Designing a minibinder for a Rieske domain

The surface this binder covers is a patch of strands and loops, with aromatic and aliphatic side chains lying beside several acidic ones. It belongs to a Rieske domain-containing protein from Burkholderiales.

Target sequence: MSTVDDSSTWETACPLDAVREGTPRGLKLKGIPVALYKIEGAVYATHDVCTHAYAHLSDGYIEGHTIECPLHGAIYDIRDGKCLAVAASDLKTYPVKIEGDTVSVLLPRAEGGSGG

Starting binder, 94 residues: MARRLAERLRELQERHPGVRRYYFEAEDEGRRYLLYIRRREDGSYWFSLLAASDDPPLYRSINLRNARSPEGLERRLEELGFSLPFDRVRVEDQ

Computed backbone of the complex, before any changes:
């Protein structure tokens, strides 16, 4: 499926088995750092950079449906990005789809916005 | 003062029984390191060692080769050449 008239497109991320249960996986899709999480078989995606300070959430710790940043312990709900502790800002999340053995993430297009 | 990490962690857990996150900090030749220790609900450990990086966004993880115990972590740190104690510690409330 493709979306063609909006600023968002589905981007192929990785094979489904490349995301291990309970272990975050970080990757860059069209210049956007994305963290993937498999929890009870479901796959979620967030921005990979902690909103509190400069660390990757894919280096962090999953507990239940939360991800904890390893730098200062900011905690977010992976499902909706809501900040639960430490940070002042919520984490951006992205829709995920699984087709066969392929994980794809719906991301804004890489450019057209602020540079910088 | 150069106490073993496992002893220090046990002491901190006794002093702060509800805390499952510990941060140990070091500085070596002007570079900052953060050792993050998370106690899982099943009693096992998860470890992360971060080094400050020059590239935004800006800590880079250092491979701990699946260290699973305080003793294994100490051995891995010795293998990596960390001779300075991680002396600055923070604990976080839940």
């Amino acid at each position: 499926m493709s979306t063609v008239d909006d600023s968002s497109t589905w981007e192929t991320a990785c094979p489904l088995d490349a995301v291990r249960e309970g272990t975050p996986r970080g990757l860059k899709l069209k210049g956007i750092p994305v963290a993937l999480y498999k929890i009870e078989g479901a796959v979620y995606a967030t921005h990979d950079v902690c909103t509190h300070a400069y660390a990757h959430l894919s280096d962090g710790y999953i507990e239940g449906h939360t991800i904890e940043c390893p730098l200062h312990g900011a905690i977010y709900d992976i499902r909706d990005g809501k900040c639960l502790a430490v940070a002042a800002s919520d984490l951006k999340t992205y829709p995920v789809k699984i087709e066969g053995d392929t994980v794809s993430v719906l991301l804004p297009r890489a450019e057209g916005g602020s540079g910088g | 003062m150069a106490r073993r990490l496992a002893e220090r962690l046990r002491e901190l857990q006794e002093r702060h029984p509800g805390v499952r996150r510990y941060y140990f900090e070091a500085e070596d030749e002007g570079r900052r390191y953060l050792l993050y220790i998370r106690r899982r609900e099943d009693g096992s450990y998860w470890f992360s060692l971060l080094a400050a990086s020059d590239d935004p966004p800006l800590y880079r993880s250092i491979n701990l080769r699946n260290a699973r115990s305080p003793e294994g972590l100490e051995r891995r740190l010795e293998e990596l050449g960390f001779s300075l104690p991680f002396d600055r510690v923070r604990v976080e409330d839940q």

On the target, the patch takes in Y54 to H56, D59 to E63, and E68 to G73. The binder meets it mainly with side chains from its strands. Each mutant is compared with the parent, meaning the best design so far, and every swap is in the binder. All structures and effects on binding are computed estimates, untested by experiment.

Q: Should I expect E41->H, W46->Q and L50->W together to boost binding?

A: No, expect a large decline. In the parent, loop residue E41 sits near the like-charged target E63, while on the third strand W46 lies against target G60 and Y61, and L50 against target P70 and L71. The mutant has no reliable modeled placement. Lost packing or crowding may outweigh any relief from repulsion, but no single swap can be blamed.

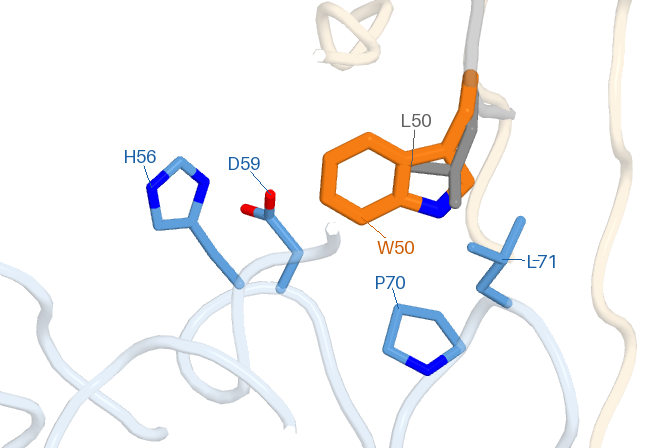
L50->W, overlaid on the parent's pose near target H56, D59, P70 and L71, with the old side chain gray, the new one orange and target residues blue. Only one of the repeated predictions is pictured each time, with dashes for its possible hydrogen bonds; only those that persist from model to model count as bonds in the text.

Q: Could R38->Q with W46->L weaken the interaction?

A: Yes, it likely does. R38, on the second strand, forms salt bridges with target E63 and E68 and rests on target Y61, as does W46. The mutant's position is uncertain. Glutamine lacks the charge and leucine the broad ring, so either could matter.

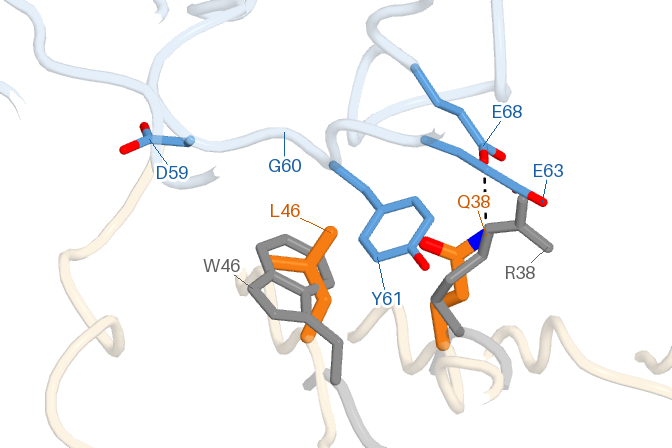
R38->Q and W46->L beside target D59, G60, Y61, E63 and E68.

Q: Would R38->Y help or hurt?

A: Hurt, the prediction says. No dependable pose emerges. Tyrosine could in principle lie against target Y61, but it cannot form salt bridges with target E63 and E68, which suggests that charge matters here.

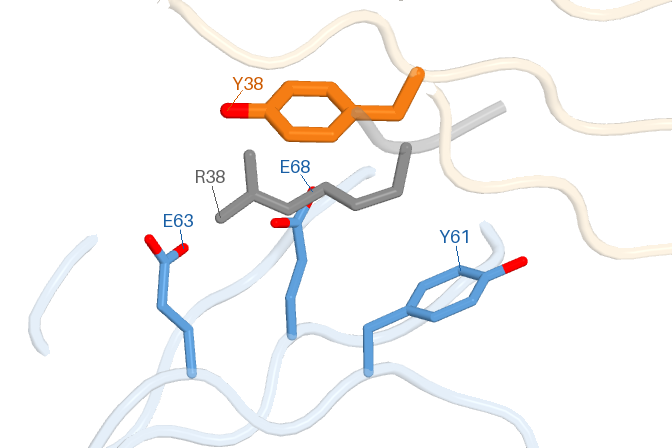
R38->Y beside target Y61, E63 and E68.

Q: Could you tell me whether a mutant with R21->Q, L34->W and P57->I binds more tightly or more loosely than the parent?

A: Far more loosely, by prediction. The binder's R21, on the first strand, pairs with target E68 and hydrogen-bonds to the target G73 backbone. Its L34, on the second strand, touches target L71, and its loop residue P57 touches target Y54. With no trustworthy pose, lost charge, added bulk and an altered loop all remain suspects.

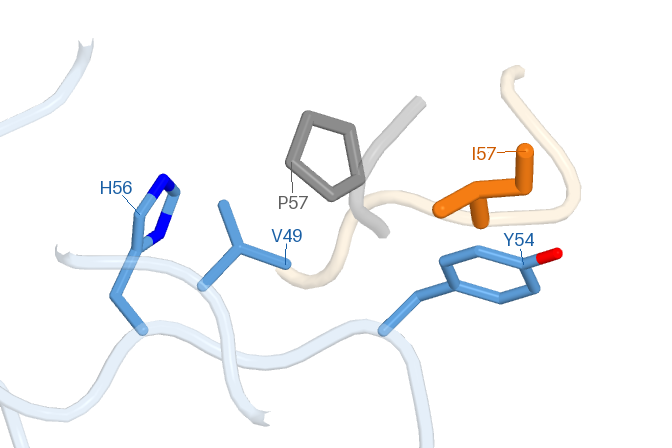
P57->I, overlaid on the parent's pose near target V49, Y54 and H56.

Q: Should I expect R40->Y, L58->Y and Y59->A to boost binding?

A: No, a steep drop is likely. R40, on the second strand, leans on target Y61. In a binder loop, L58 meets target Y54, while Y59 makes a backbone hydrogen bond with that residue and touches target L71. Alanine gives up a whole ring, but the mutant cannot be placed with confidence and the swaps cannot be separated.

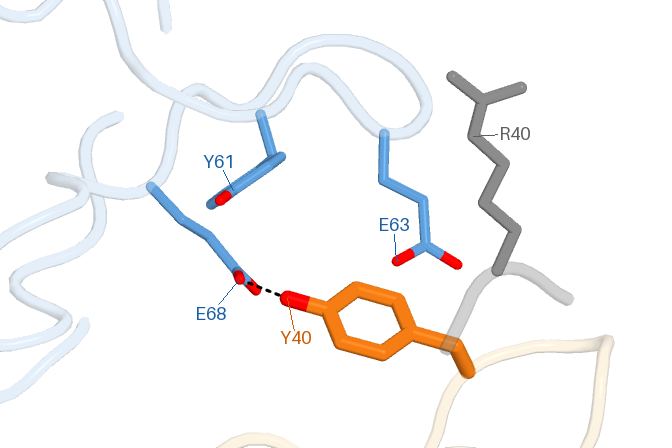
R40->Y near target Y61, E63 and E68.

Q: Could Y23->K weaken the interaction?

A: Yes, weaker binding is expected. From the first strand, Y23 covers target L71 and H72 and hydrogen-bonds to the target G73 backbone. The lysine mutant finds no convincing pose. A flexible, charged chain is probably a poor substitute for a flat ring on this uncharged stretch.

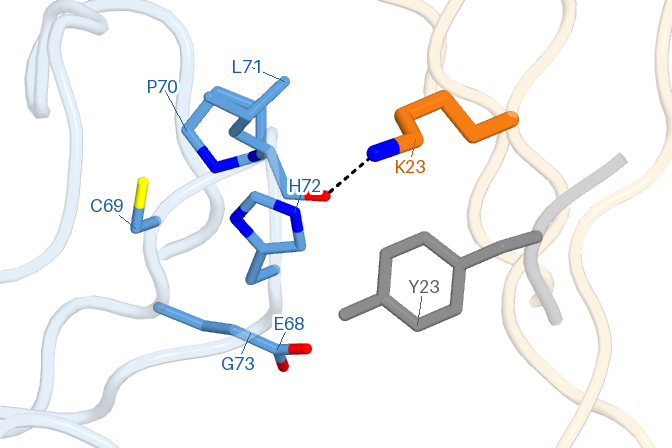
Y23->K beside target residues E68 through G73.

Q: Would R40->K help or hurt?

A: Neither, really; predicted binding is about the same. Lysine rests on target Y61 as arginine does, so a long, basic side chain of either kind seems to serve. The parent keeps R40.

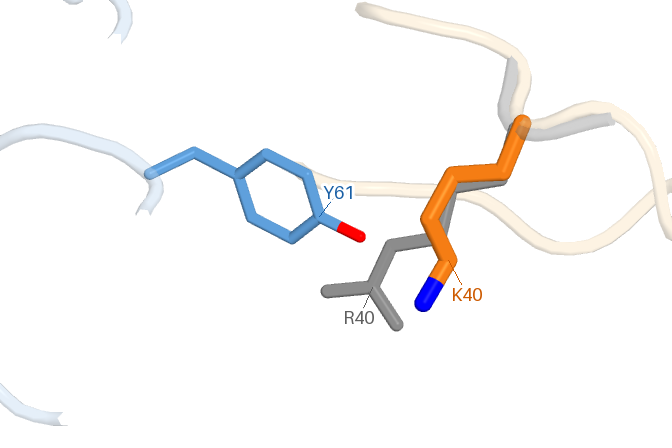
R40->K beside target Y61, with the parent overlaid on the mutant's pose.

Q: Does a mutant with L34->Y, R38->M and W46->L bind more tightly or more loosely?

A: More loosely, in the model. The swaps disturb the binder's contact with target L71, its salt bridges to target E63 and E68, and its cover over target G60 and Y61. The new pose is unreliable. Methionine has length without charge, which fits the earlier losses at position 38, though the other swaps may contribute.

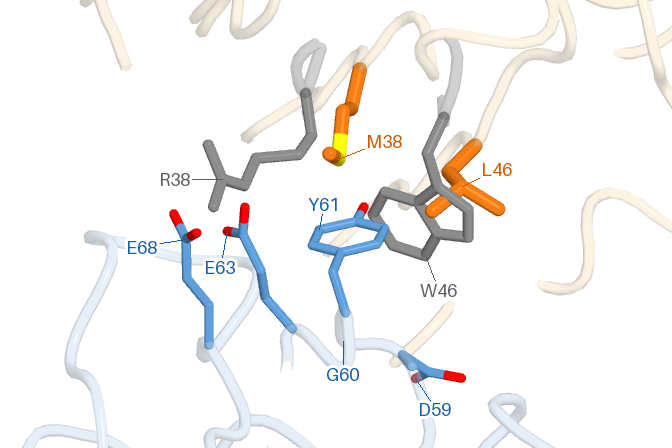
R38->M and W46->L beside target D59, G60, Y61, E63 and E68.

Q: Should I expect L58->W to boost binding?

A: No, expect little change. Leucine in this loop touches target Y54, and tryptophan spreads across target V49, Y54, A55 and H56. The wider contact brings no predicted benefit, for reasons the contacts do not reveal. L58 stays.

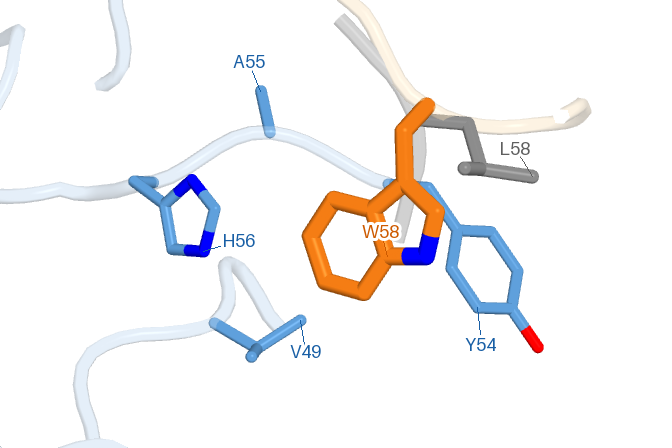
L58->W beside target V49, Y54, A55 and H56.

Q: Could Q94->V weaken the interaction?

A: Unlikely; it should stay similar. The binder's last residue only grazes target I75, and valine makes no lasting contact, so little appears to be at stake. The starting design remains the parent.

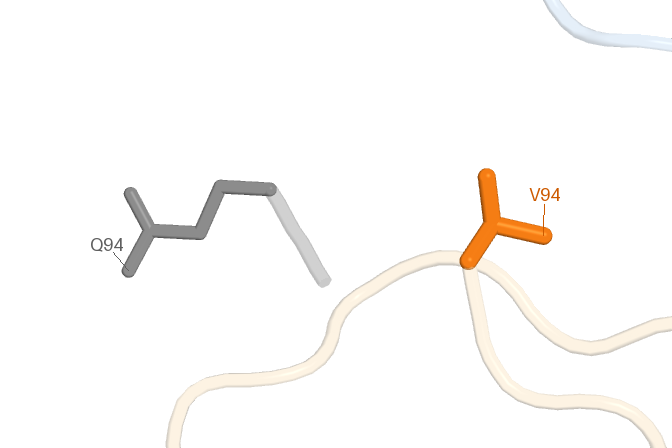
Q94->V, with the parent overlaid on the mutant's pose and no target residue close enough to draw.

Q: Would Y23->F with S48->R help or hurt?

A: Help, according to the prediction, and this mutant becomes the parent. F23 gives up the hydrogen bond to target G73 but lies against target L71, H72 and G73. On the third strand, S48 only brushes target D59 and P70, whereas R48 presses on both and hydrogen-bonds to the D59 backbone. The binder's L58 also picks up target A55. Keeping the ring and extending the reach both look sensible, but neither swap is tested alone.

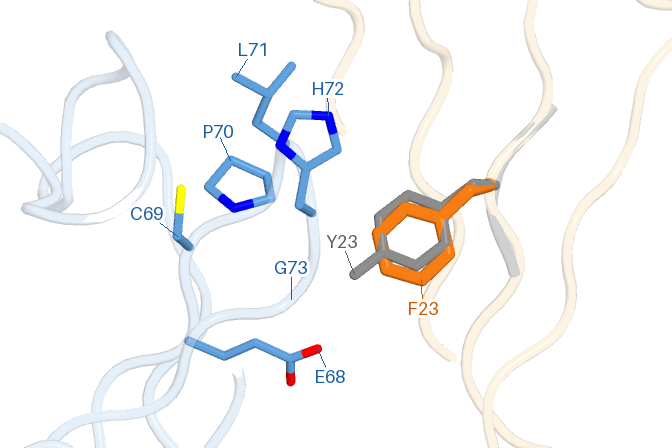
Y23->F beside target residues E68 through G73.

Q: Would you tell me whether Y36->I binds more tightly or more loosely than this parent?

A: Much more loosely, the model suggests. Y36, on the second strand, sits on target P70 and hydrogen-bonds to target E68. The mutant has no credible pose. Isoleucine is hydrophobic too, but it is short and branched and probably cannot fill the ring's place.

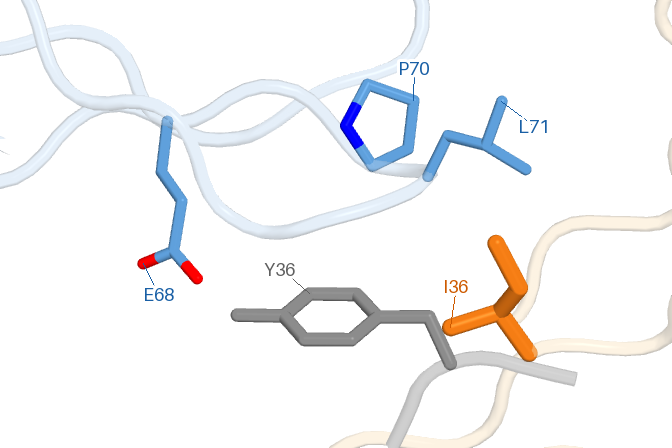
Y36->I beside target E68, P70 and L71.

Q: Should I expect W46->F to boost binding?

A: Yes, a boost is likely, and the swap is kept. W46 in this parent contacts target D59, G60 and Y61, and phenylalanine retains G60 and Y61. The binder's Y36 now reaches target Y61, while its R48 leaves target P70. A smaller ring may let its neighbors settle better while preserving an aromatic face.

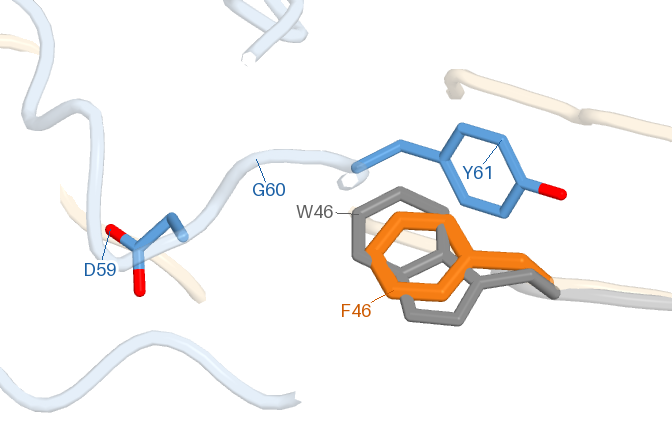
W46->F beside target D59, G60 and Y61.

Q: Could R20->N weaken the interaction?

A: Unlikely; binding should be about the same. This loop arginine forms a salt bridge with target E63 in the starting design, but has no persistent contact in the current parent. Asparagine has none either, and R20 stays.

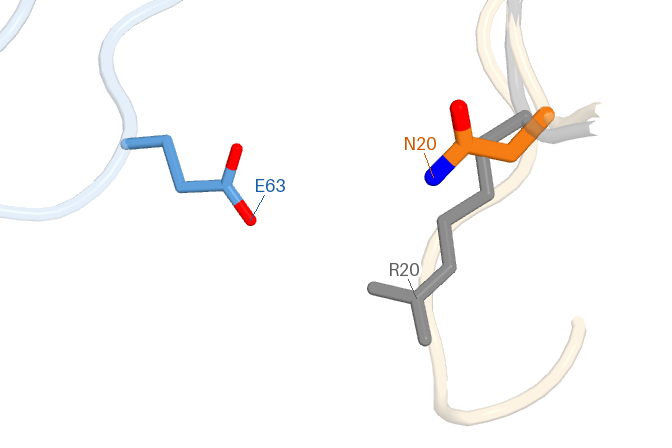
R20->N near target E63.

Q: Would L34->V help or hurt?

A: It is predicted to help, and it joins the parent. Both side chains touch target L71, so the contacts do not explain the gain. Valine is smaller and favors strands, which may improve the fit. That would agree with the poorer mutants carrying tryptophan or tyrosine here, although those have other swaps too.

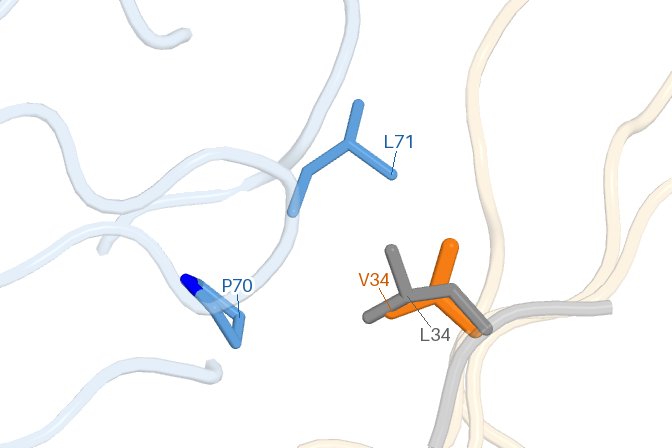
L34->V beside target P70 and L71.

Q: Does Y36->R bind more tightly or more loosely than the parent?

A: Far more loosely, by prediction. Arginine forms a salt bridge with target E68 but gives up tyrosine's packing against target Y61, E68 and P70. The binder's F23 also loses target P70, while its S61 gains target D59. As with isoleucine, the missing ring seems costly, and a new charge pair does not make up for it.

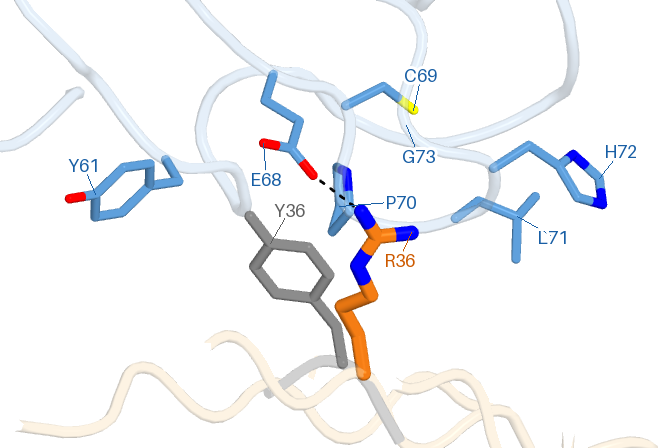
Y36->R beside target Y61 and residues E68 through G73.

Q: Should I expect Y36->F, P57->E and N63->H to boost binding?

A: Yes, a boost is likely, and all three are kept. F36 loses the hydrogen bond and packing with target E68 but stays on target Y61 and P70. In the binder's loops, P57 only skims target Y54, and E57, N63 and H63 make no stable contact.

Nearby, the binder's R21 shifts its packing from target E68 to I75, its R38 settles against target E68, and its P56 meets target Y54. Its Y59 loses the backbone bond to target Y54 and the contact with target L71. The hydroxyl at position 36 appears dispensable, but the gain cannot be assigned to one swap.

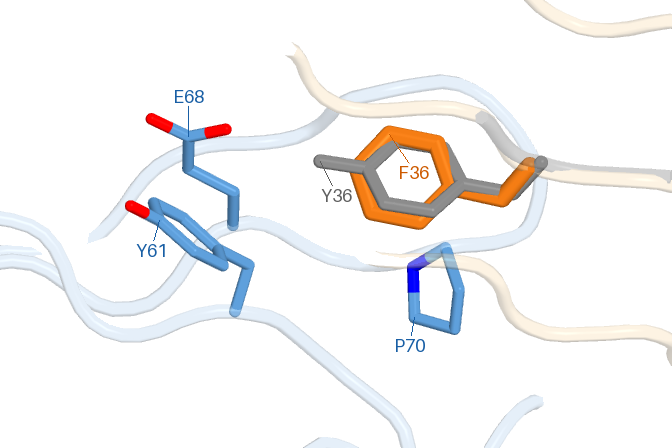
Y36->F beside target Y61, E68 and P70.

This last mutant is the best design overall. It carries Y23->F, L34->V, Y36->F, W46->F, S48->R, P57->E and N63->H, and is predicted to bind far better than the start, with a confidently modeled interface.

Final binder: MARRLAERLRELQERHPGVRRYFFEAEDEGRRYVLFIRRREDGSYFFRLLAASDDPELYRSIHLRNARSPEGLERRLEELGFSLPFDRVRVEDQ

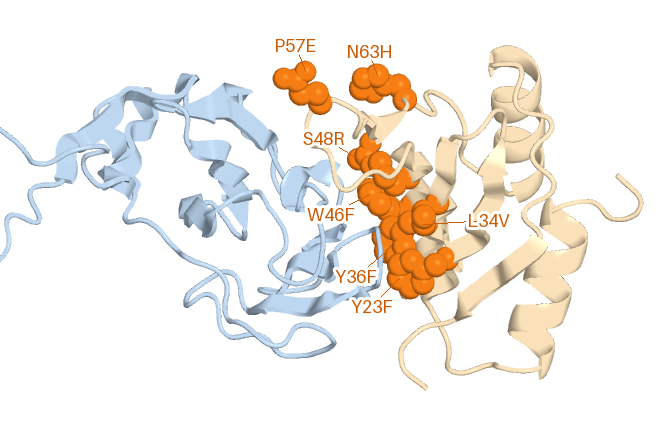
The whole final complex, with the target pale blue, the binder pale orange and the side chains that differ from the start as orange spheres.

Q: What does this target want from a binder?

A: The predictions favor a hydrophobic center of well-fitted side chains. Binder positions 23, 36 and 46 suit phenylalanine, together covering target G60, Y61 and P70 to G73. The compact V34 and the unchanged L50 add aliphatic contact with target L71.

Around that center, the models favor arginines: binder R38 pairs with target E63 and E68, R21 with target E68, and R48 and R90 bond to the backbones of target D59 and H72, respectively. Position 40 accepts arginine or lysine. In the final model, the binder's Y59 lies along target Y54 to H56, and both it and binder S61 hydrogen-bond to target D59.

The predictions argue against removing the rings at binder positions 23 and 36 or the charge at 38. Less certainly, since the swaps come in groups, they discourage bulky rings at 34 and 50 and nonaromatic residues at 46. Extra bulk at 58 and the swaps at 20 and 94 bring no predicted gain.